Side-chain edits in a minibinder against Listeria RsbW

A phenylalanine on a helix of the serine-protein kinase RsbW, from Listeria monocytogenes serotype 4b, offered its ring to side chains from both the first and second helices of an 88-residue minibinder. Leucines around it formed a hydrophobic patch, with charged residues at the margins. All structures and binding outcomes described here were computed, not measured.

The target sequence was: MATMHDKITLQLPAKPEYVSLGRLSLSGIASRAGFSYEAIEDLKIAVSEAITNSVKHAFKGEDDGEITVEYLIYEDKLEVRVSDNGTSFDLETRKQEIGPYEVGEDAEMMRIGGLGLFLIETLMDDVKLYYDEGVSVVMTKYINEKQVEENAKSIST

The starting binder was: MSYKEKFIEAFGLSKLEQKLLKDAVELFLLMVRHDKLDDPKEKAKLKAKIRKEFKKYKKALDEGDVSPDFYKYIMDQLEEYLAAVEAQ

Predicted complex (target, then binder):
């Protein structure tokens, strides 16, 4: 079982002006973890979209919501979790993975991801949604495979 | 099964709708890149590209045989994102 090296947690007000803080924090974290410049740009886009979508979901709920962003750093990957209920996400205590469509009877679940979630899946190696009185987006990017592919592309003309 | 594959299966998207979904995501990526650019010249160039690609996409979507639910799902989001691009 992979061992997490470090965990960094941000709690942000659910407001658009704080999206950049999550993105800027990611930039520093991913650089230290050894991601290539191109991988870091993909990560910044994906995390910004996840936080933006969480702000939209929290705005439709309680007015004073918070967003929790967690950066889990492993030797070979970075996992980023974005939760719109203001609490730390824990996969072992949250057991219901959800699809891009309504879990239960709320069609609004389909719209939470929107085009942003398809974009995240394009940029990341894995993306999953979980329900726990709100939605958590869990994204994963591996360090070594993407860097090798990008280096090969940069050599070709 | 990927998130996109789950969506396609759950809503029974036609081959045309699958293509239009892919194209919409690519257009959305341009809009996200525009929002993150700082250089006014590069920002203006990308904005012009977004306008051109949106017009092309909207024509394809309007002329396509897509369900009303799919049409609304795509256009509600793209118009929102385009409005944000135009405000900058």
């Amino acid at each position: 079982m992979a061992t997490m090296h470090d965990k960094i947690t941000l709690q942000l007000p659910a407001k658009p002006e704080y999206v950049s803080l999550g993105r800027l924090s990611l930039s520093g974290i991913a650089s230290r973890a050894g991601f290539s410049y191109e991988a870091i740009e993909d990560l910044k886009i994906a995390v910004s979209e996840a936080i933006t979508n969480s702000v939209k979901h929290a705005f439709k709920g309680e007015d004073d919501g918070e967003i929790t962003v967690e950066y889990l750093i492993y030797e070979d990957k970075l996992e980023v979790r974005v939760s719109d209920n203001g609490t730390s996400f824990d996969l072992e205590t949250r057991k219901q993975e959800i699809g891009p469509y309504e879990v239960g009877e709320d069609a609004e679940m389909m719209r939470i991801g929107g085009l942003g979630l398809f974009l995240i899946e394009t940029l990341m190696d894995d993306v999953k949604l979980y329900y726990d009185e709100g939605v958590s987006v869990v994204m994963t990017k591996y360090i070594n495979e993407k860097q090798v592919e990008e280096n090969a592309k940069s050599i070709s003309t | 099964m990927s998130y996109k594959e789950k969506f396609i299966e759950a809503f029974g998207l036609s081959k045309l709708e699958q293509k239009l979904l892919k194209d919409a995501v690519e257009l959305f990526l341009l809009m996200v890149r525009h929002d993150k650019l700082d250089d006014p010249k590069e920002k203006a160039k990308l904005k012009a590209k977004i306008r051109k690609e949106f017009k092309k996409y909207k024509k394809a979507l309007d002329e396509g045989d897509v369900s009303p639910d799919f049409y609304k799902y795509i256009m509600d989001q793209l118009e929102e994102y385009l409005a944000a691009v135009e405000a900058q």

That phenylalanine was target F118, and it lay against binder Y3, K4 and F7 in helix 1 and L21 and V25 in helix 2. Helix 2 continued across target L115, L119 and I45 toward R23. Helix 4 also covered target L115, and binder E80 formed a salt bridge with target K56. Each variant was made from the best binder so far, the working design, and compared with it.

With K4N, in helix 1, predicted binding worsened. The asparagine kept the lysine's contact with target F118 and its backbone hydrogen bond to target E121, and added another hydrogen bond to that glutamate. However, binder Y3 and K6 both left target P100, and K6 lost its salt bridge to target E97. Those losses may have outweighed the new bond, and the edit was dropped.

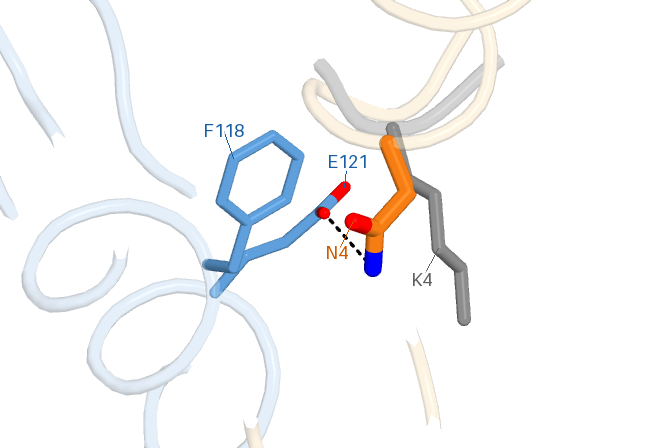
K4N beside target F118 and E121, with the old side chain gray, the new one orange and target residues blue. The close-ups each come from a single predicted structure, whose polar contacts are dashed; a bond that most other predictions lack is treated as absent in the text.

The K4M/K6Q/D69K variant's affinity was estimated to be higher than that of the working design, which it replaced. Methionine kept position 4 against target F118 and E121, and its uncharged chain plausibly suited the ring. Q6 gave up target E97 and P100, while K69 in helix 4 only grazed target A107. Binder Y3 left target F118 but gained a hydrogen bond to the backbone of target L129. No single edit could be credited.

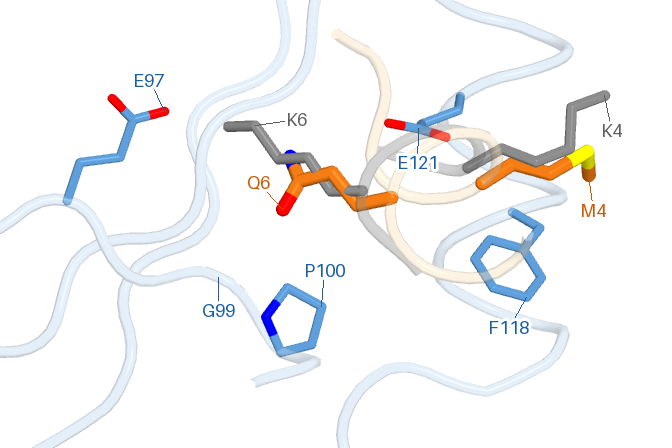
K4M and K6Q with target E97, G99, P100, F118 and E121.

According to the prediction, K36V made the binder better at holding the target, and it was carried forward. In the starting model, this helix 2 lysine had placed its positive charge close to target R23. Valine still touched the arginine and also reached target I45, while binder L29 gained target L123. Relief of charge repulsion and added hydrophobic contact were both likely contributors.

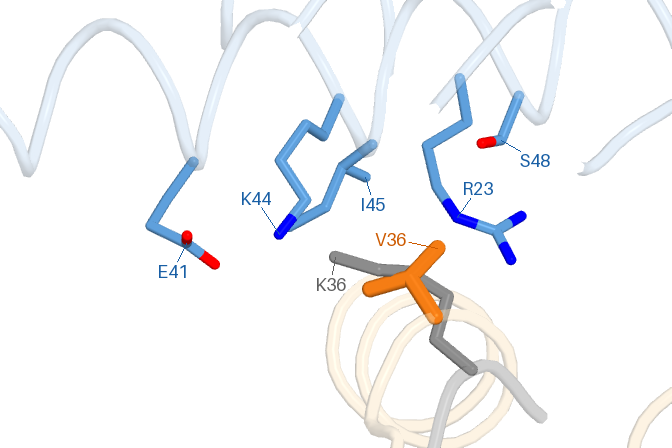
K36V with target R23, E41, K44, I45 and S48.

With Y3E/F11M/F28Y, the modelled association seemed to deteriorate, so the edits were set aside. E3 lost the tyrosine's hold on the target strand from V127 to L129 and put a negative charge beside target E121. M11, in helix 1, let go of target Y101 and M109. Y28, in helix 2, kept the phenylalanine's contacts and added a hydrogen bond to target E49. Repulsion at position 3 was a reasonable suspect, though it was not isolated.

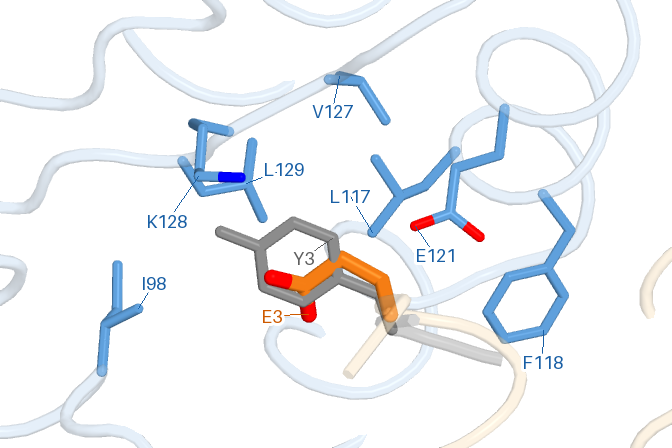
Y3E with target L117, E121, V127, K128 and L129.

Predicted binding held with Y3R alone, leaving the working design unchanged. Arginine kept the contact and backbone hydrogen bond with target E121 but lost target L117 and the whole strand. Either those tyrosine contacts were dispensable, or a positive charge near the glutamate made up for them.

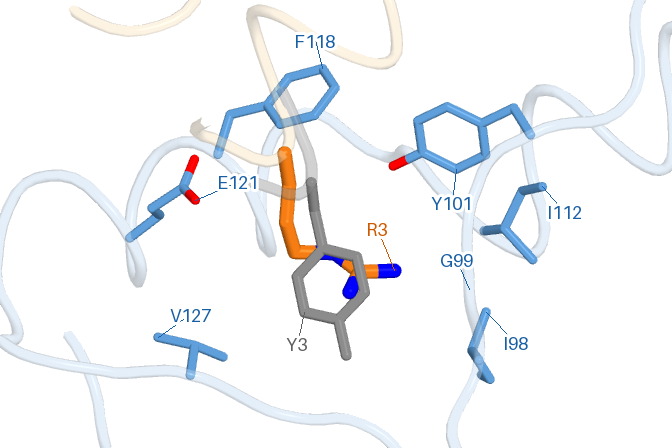
Y3R with target Y101, F118, E121 and V127.

The estimated affinity of F7H/F11W/K69N was close to that of the working design, and it was not adopted. H7 stayed against target Y101 and F118 but lost M109, while the larger W11 retained target Y101 and M109. Position 69 remained at the fringe of the interface. This stretch of helix 1 apparently accepted other rings.

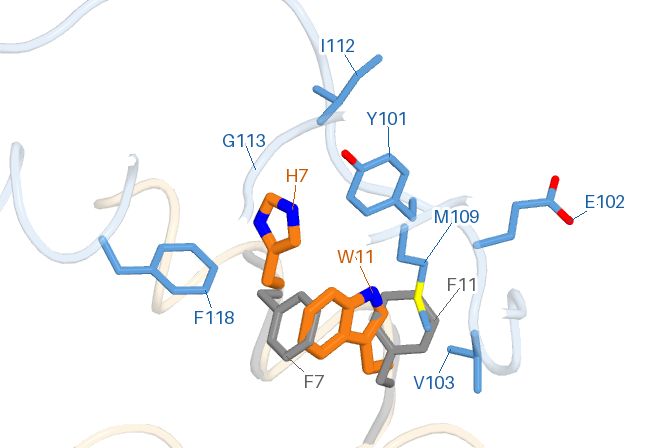
F11W and F7H with target Y101, V103, M109 and F118.

Y3F/Q6R/F11E was predicted to leave the binder no better or worse at holding the target, and was not kept. Without a hydroxyl, F3 lost the hydrogen bond to target L129, yet stayed on the strand and added target M110 and F118. R6 formed a salt bridge with target D106, whereas E11 withdrew from target Y101 and M109. Gains and losses may have cancelled.

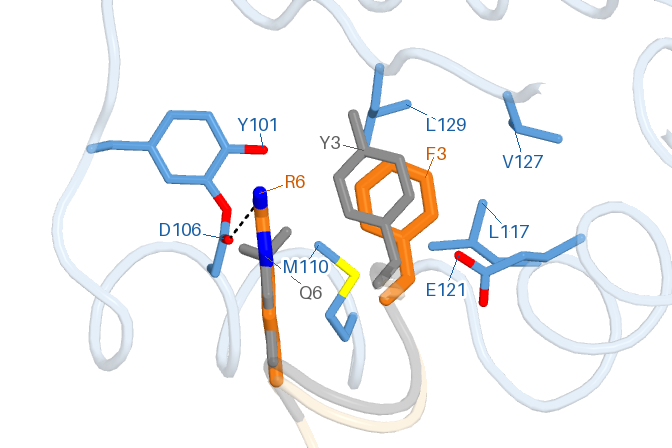
Y3F and Q6R with target D106, M110, L117, E121 and L129.

With F28R/L29M/Q77K, the computed association seemed to hold, and the working design stood. R28 exchanged the ring's packing against target L115, G116 and L119 for a salt bridge to target E49, which may have compensated. M29 kept target L119 and L123 but lost I45. In helix 4, K77 hydrogen-bonded to the target backbone at M110, where the glutamine had used L115.

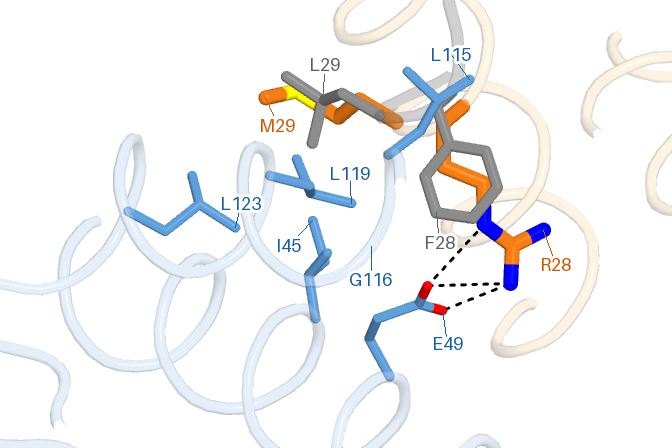
F28R and L29M with target I45, E49, L115, L119 and L123.

Binding with Y3I/F11E/Y73F was also predicted to hold, and these edits went no further. I3 lost the bond to target L129 but found hydrophobic company in target V103, M110 and F118. E11 traded its packing for a salt bridge to target R111. In helix 4, F73 gave up the tyrosine's hydrogen bond to the backbone of target G113 and lay against target R111, G114 and F118.

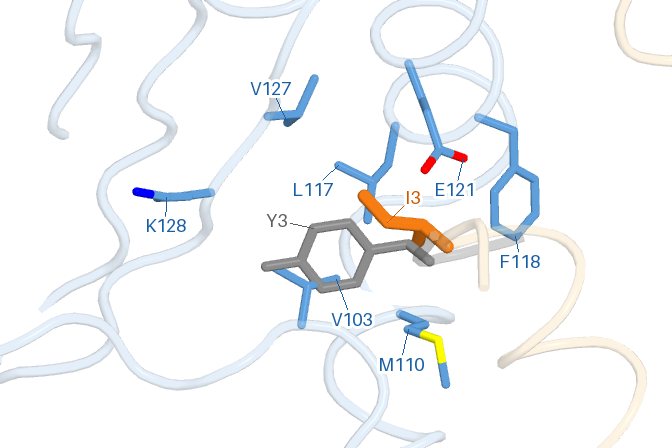
Y3I with target V103, M110, L117, F118, E121 and V127.

The Y81R variant's affinity was estimated to be close to that of the working design, so the tyrosine stayed. Its hydrogen bond from helix 4 to target E49 became a salt bridge in the variant. Charged groups pay a price for shedding water, which could explain why the pairing brought no advantage.

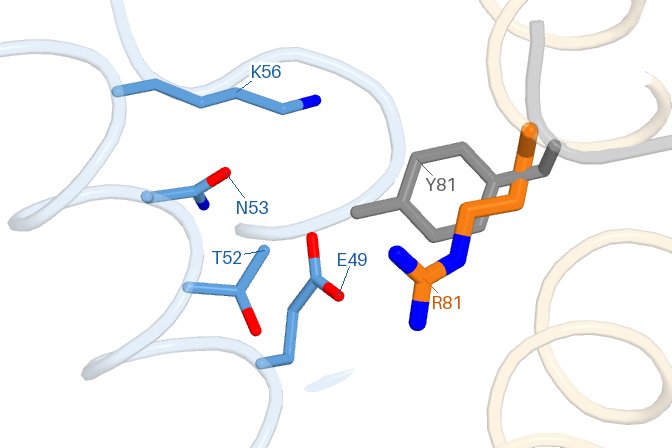
Y81R with target E49, T52, N53 and K56.

According to the prediction, F7N/F11V/I74L neither strengthened nor weakened the binder's hold, and it was not retained. N7 kept target F118 while shifting from target Y101 and M109 to P100 and M110. V11 preserved the old ring's partners, adding target M110 and a backbone hydrogen bond to target Y101. Position 74 only brushed target L115 either way. Aromatic rings thus appeared unnecessary at binder positions 7 and 11.

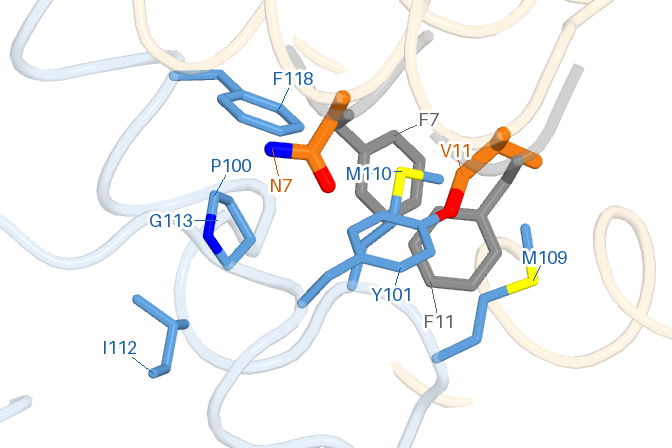
F11V and F7N with target P100, Y101, M109, M110 and F118.

With S2A/K69N/Q77I, the modelled association seemed to hold, again without displacing the working design. A2, just ahead of helix 1, made a backbone hydrogen bond to target E121, and N69 reached target M110. I77 still touched target L115 but had no amide to bond with its backbone, a loss that was apparently minor or offset.

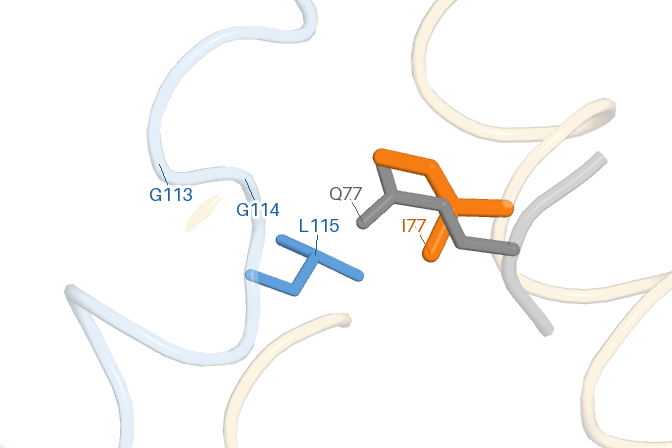
Q77I with target G113, G114 and L115.

Predicted binding improved slightly with S2T/L29I/Y73F, which became the working design. T2 rested against target E121, which the serine had scarcely reached. I29 kept target L119 and L123 and exchanged I45 for T122. F73 lost target M109 and the bond to G113, kept M110, and gained G114 and F118. Closer packing along the target helix may have helped, but the edits were not separated, and Y73F had already appeared in a neutral combination.

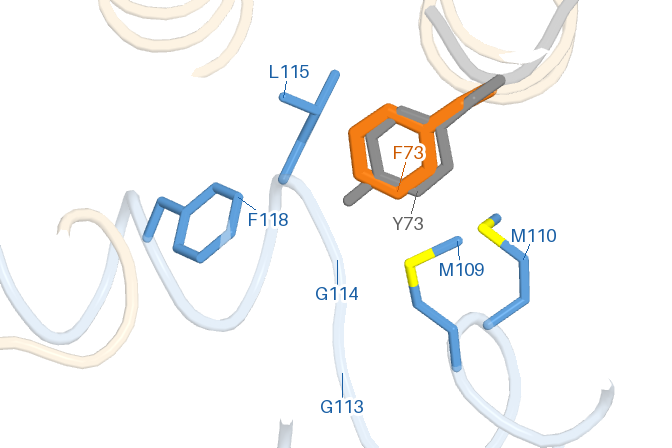
Y73F with target M109, M110, G113, G114 and F118.

On this new background, Y81R again gave an estimated affinity close to that of the working design and was left out. Arginine replaced the tyrosine's hydrogen bond and packing at target E49 with a salt bridge. It also approached target K56, whose like charge may have added to the cost of pairing there.

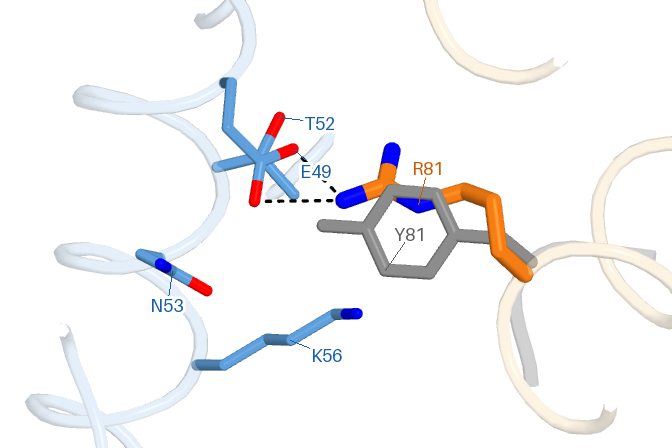
Y81R among target E49, T52, N53 and K56.

F28G/R33K/Y81R made the binder no better or worse at holding the target in the prediction, and was not carried forward. Glycine removed the ring that had met target E49, L115, G116 and L119, leaving a faint touch on the last. K33, in helix 2, stayed against target I45, and R81 paired with target E49. The contacts did not explain why losing so large a side chain was tolerated.

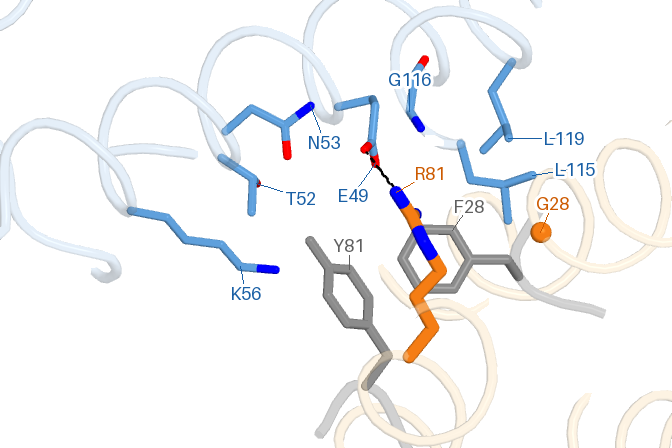
Y81R and F28G with target E49, K56, L115, G116 and L119.

With L21F/V36Y/Q77F, the computed association seemed to hold, and the working design remained. F21 added target L115 to its contact with F118. Y36 spread from target R23 to K44 and I45 and hydrogen-bonded to target E41. F77 covered target G114 and L115 but lost the backbone bond. The larger rings touched more of the target without evident benefit.

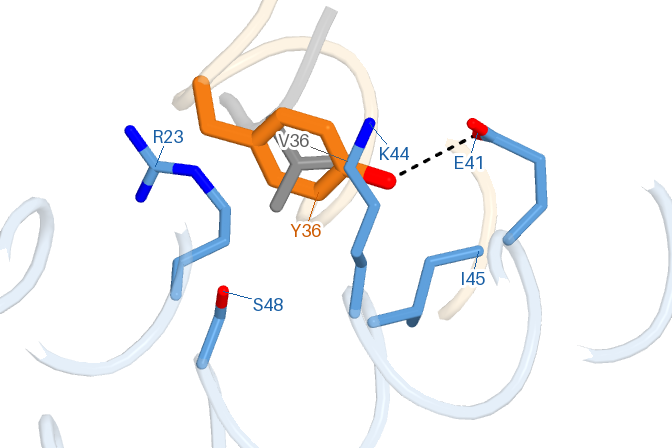
V36Y with target R23, E41, K44, I45 and S48.

Binding with A10V/I29F/Q77H was predicted to worsen slightly, and the variant was discarded. V10, in helix 1, settled against target Y101, and F29 exchanged target T122 for I45. H77 lost the hydrogen bond to target L115, although neutral variants had lost it too. Binder T2 and F73 slipped off target E121 and M110, respectively, so the added bulk may have disturbed the fit.

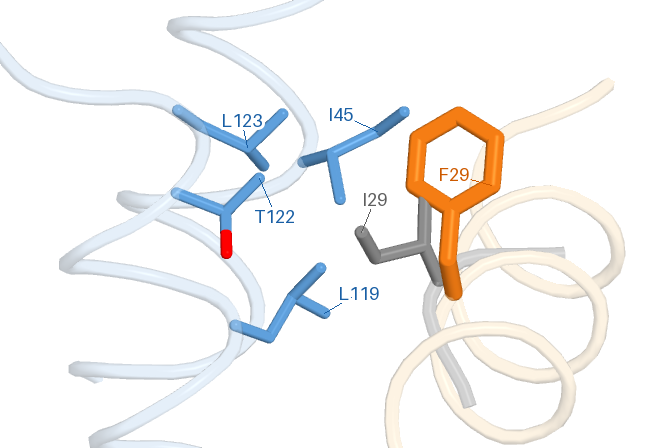
I29F with target I45, L119, T122 and L123.

The T2N/Y3N/F7L variant's affinity was estimated to be slightly lower than that of the working design, and it was not kept. N2 and L7 retained their predecessors' partners. N3 gained a hydrogen bond to target E121 but lost the target strand from V127 to L129. Arginine had lost that strand harmlessly, so if position 3 was responsible, the short, neutral amide perhaps offered less in return.

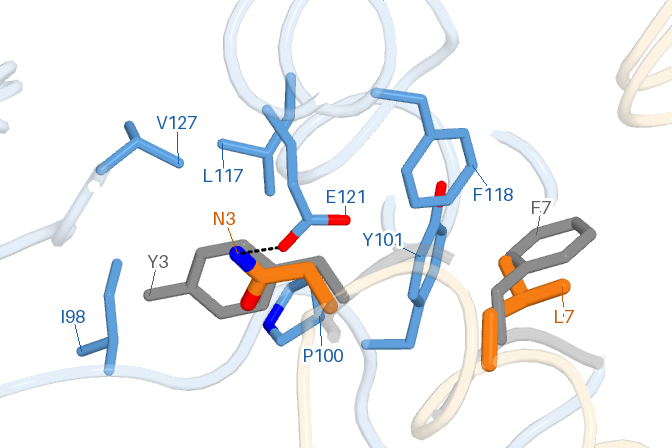
Y3N and F7L with target P100, Y101, L117, F118, E121 and V127.

The best design overall was the starting binder with S2T/K4M/K6Q/L29I/K36V/D69K/Y73F. It was predicted to bind far better than the start, and its interface was modelled with confidence.

Its sequence was: MTYMEQFIEAFGLSKLEQKLLKDAVELFILMVRHDVLDDPKEKAKLKAKIRKEFKKYKKALDEGDVSPKFYKFIMDQLEEYLAAVEAQ

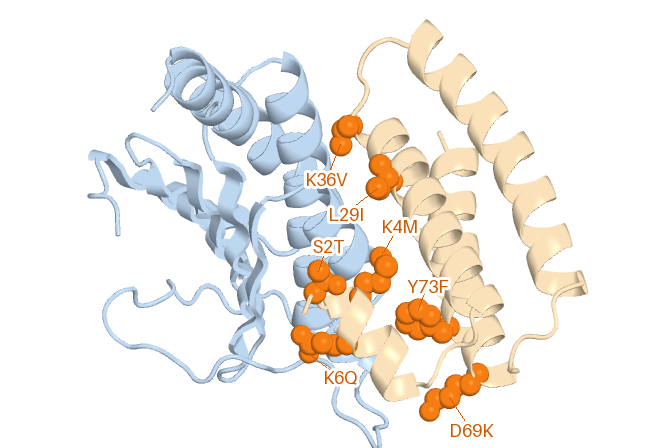
The whole final complex, with the target pale blue, the binder pale orange and side chains that differ from the start as orange spheres.

Taken together, the predictions favored a hydrophobic face over target L115, F118 and L119. Binder M4, F7, L21, V25 and F73 surrounded target F118, binder A24, F28 and L78 covered target L115, and binder I29 and V32 met target L119. Position 36 gave the clearest single lesson, since an uncharged valine was preferred to lysine beside target R23. At position 3, tyrosine linked target E121 to the neighbouring strand, although arginine was tolerated, as were phenylalanine and isoleucine in combinations.

At the polar margin, binder Q77 bonded to the backbone of target L115, binder E80 paired with target K56, and either tyrosine or arginine at position 81 served target E49. Positions 7, 11, 28 and 77 accepted quite different side chains within combined edits. The predictions argued against lysine at 36 and asparagine at 4 and, less certainly, against glutamate or asparagine at 3 and the combination of added bulk at 10 and 29 with histidine at 77. An extra hydrogen bond or salt bridge was not enough by itself to improve predicted binding.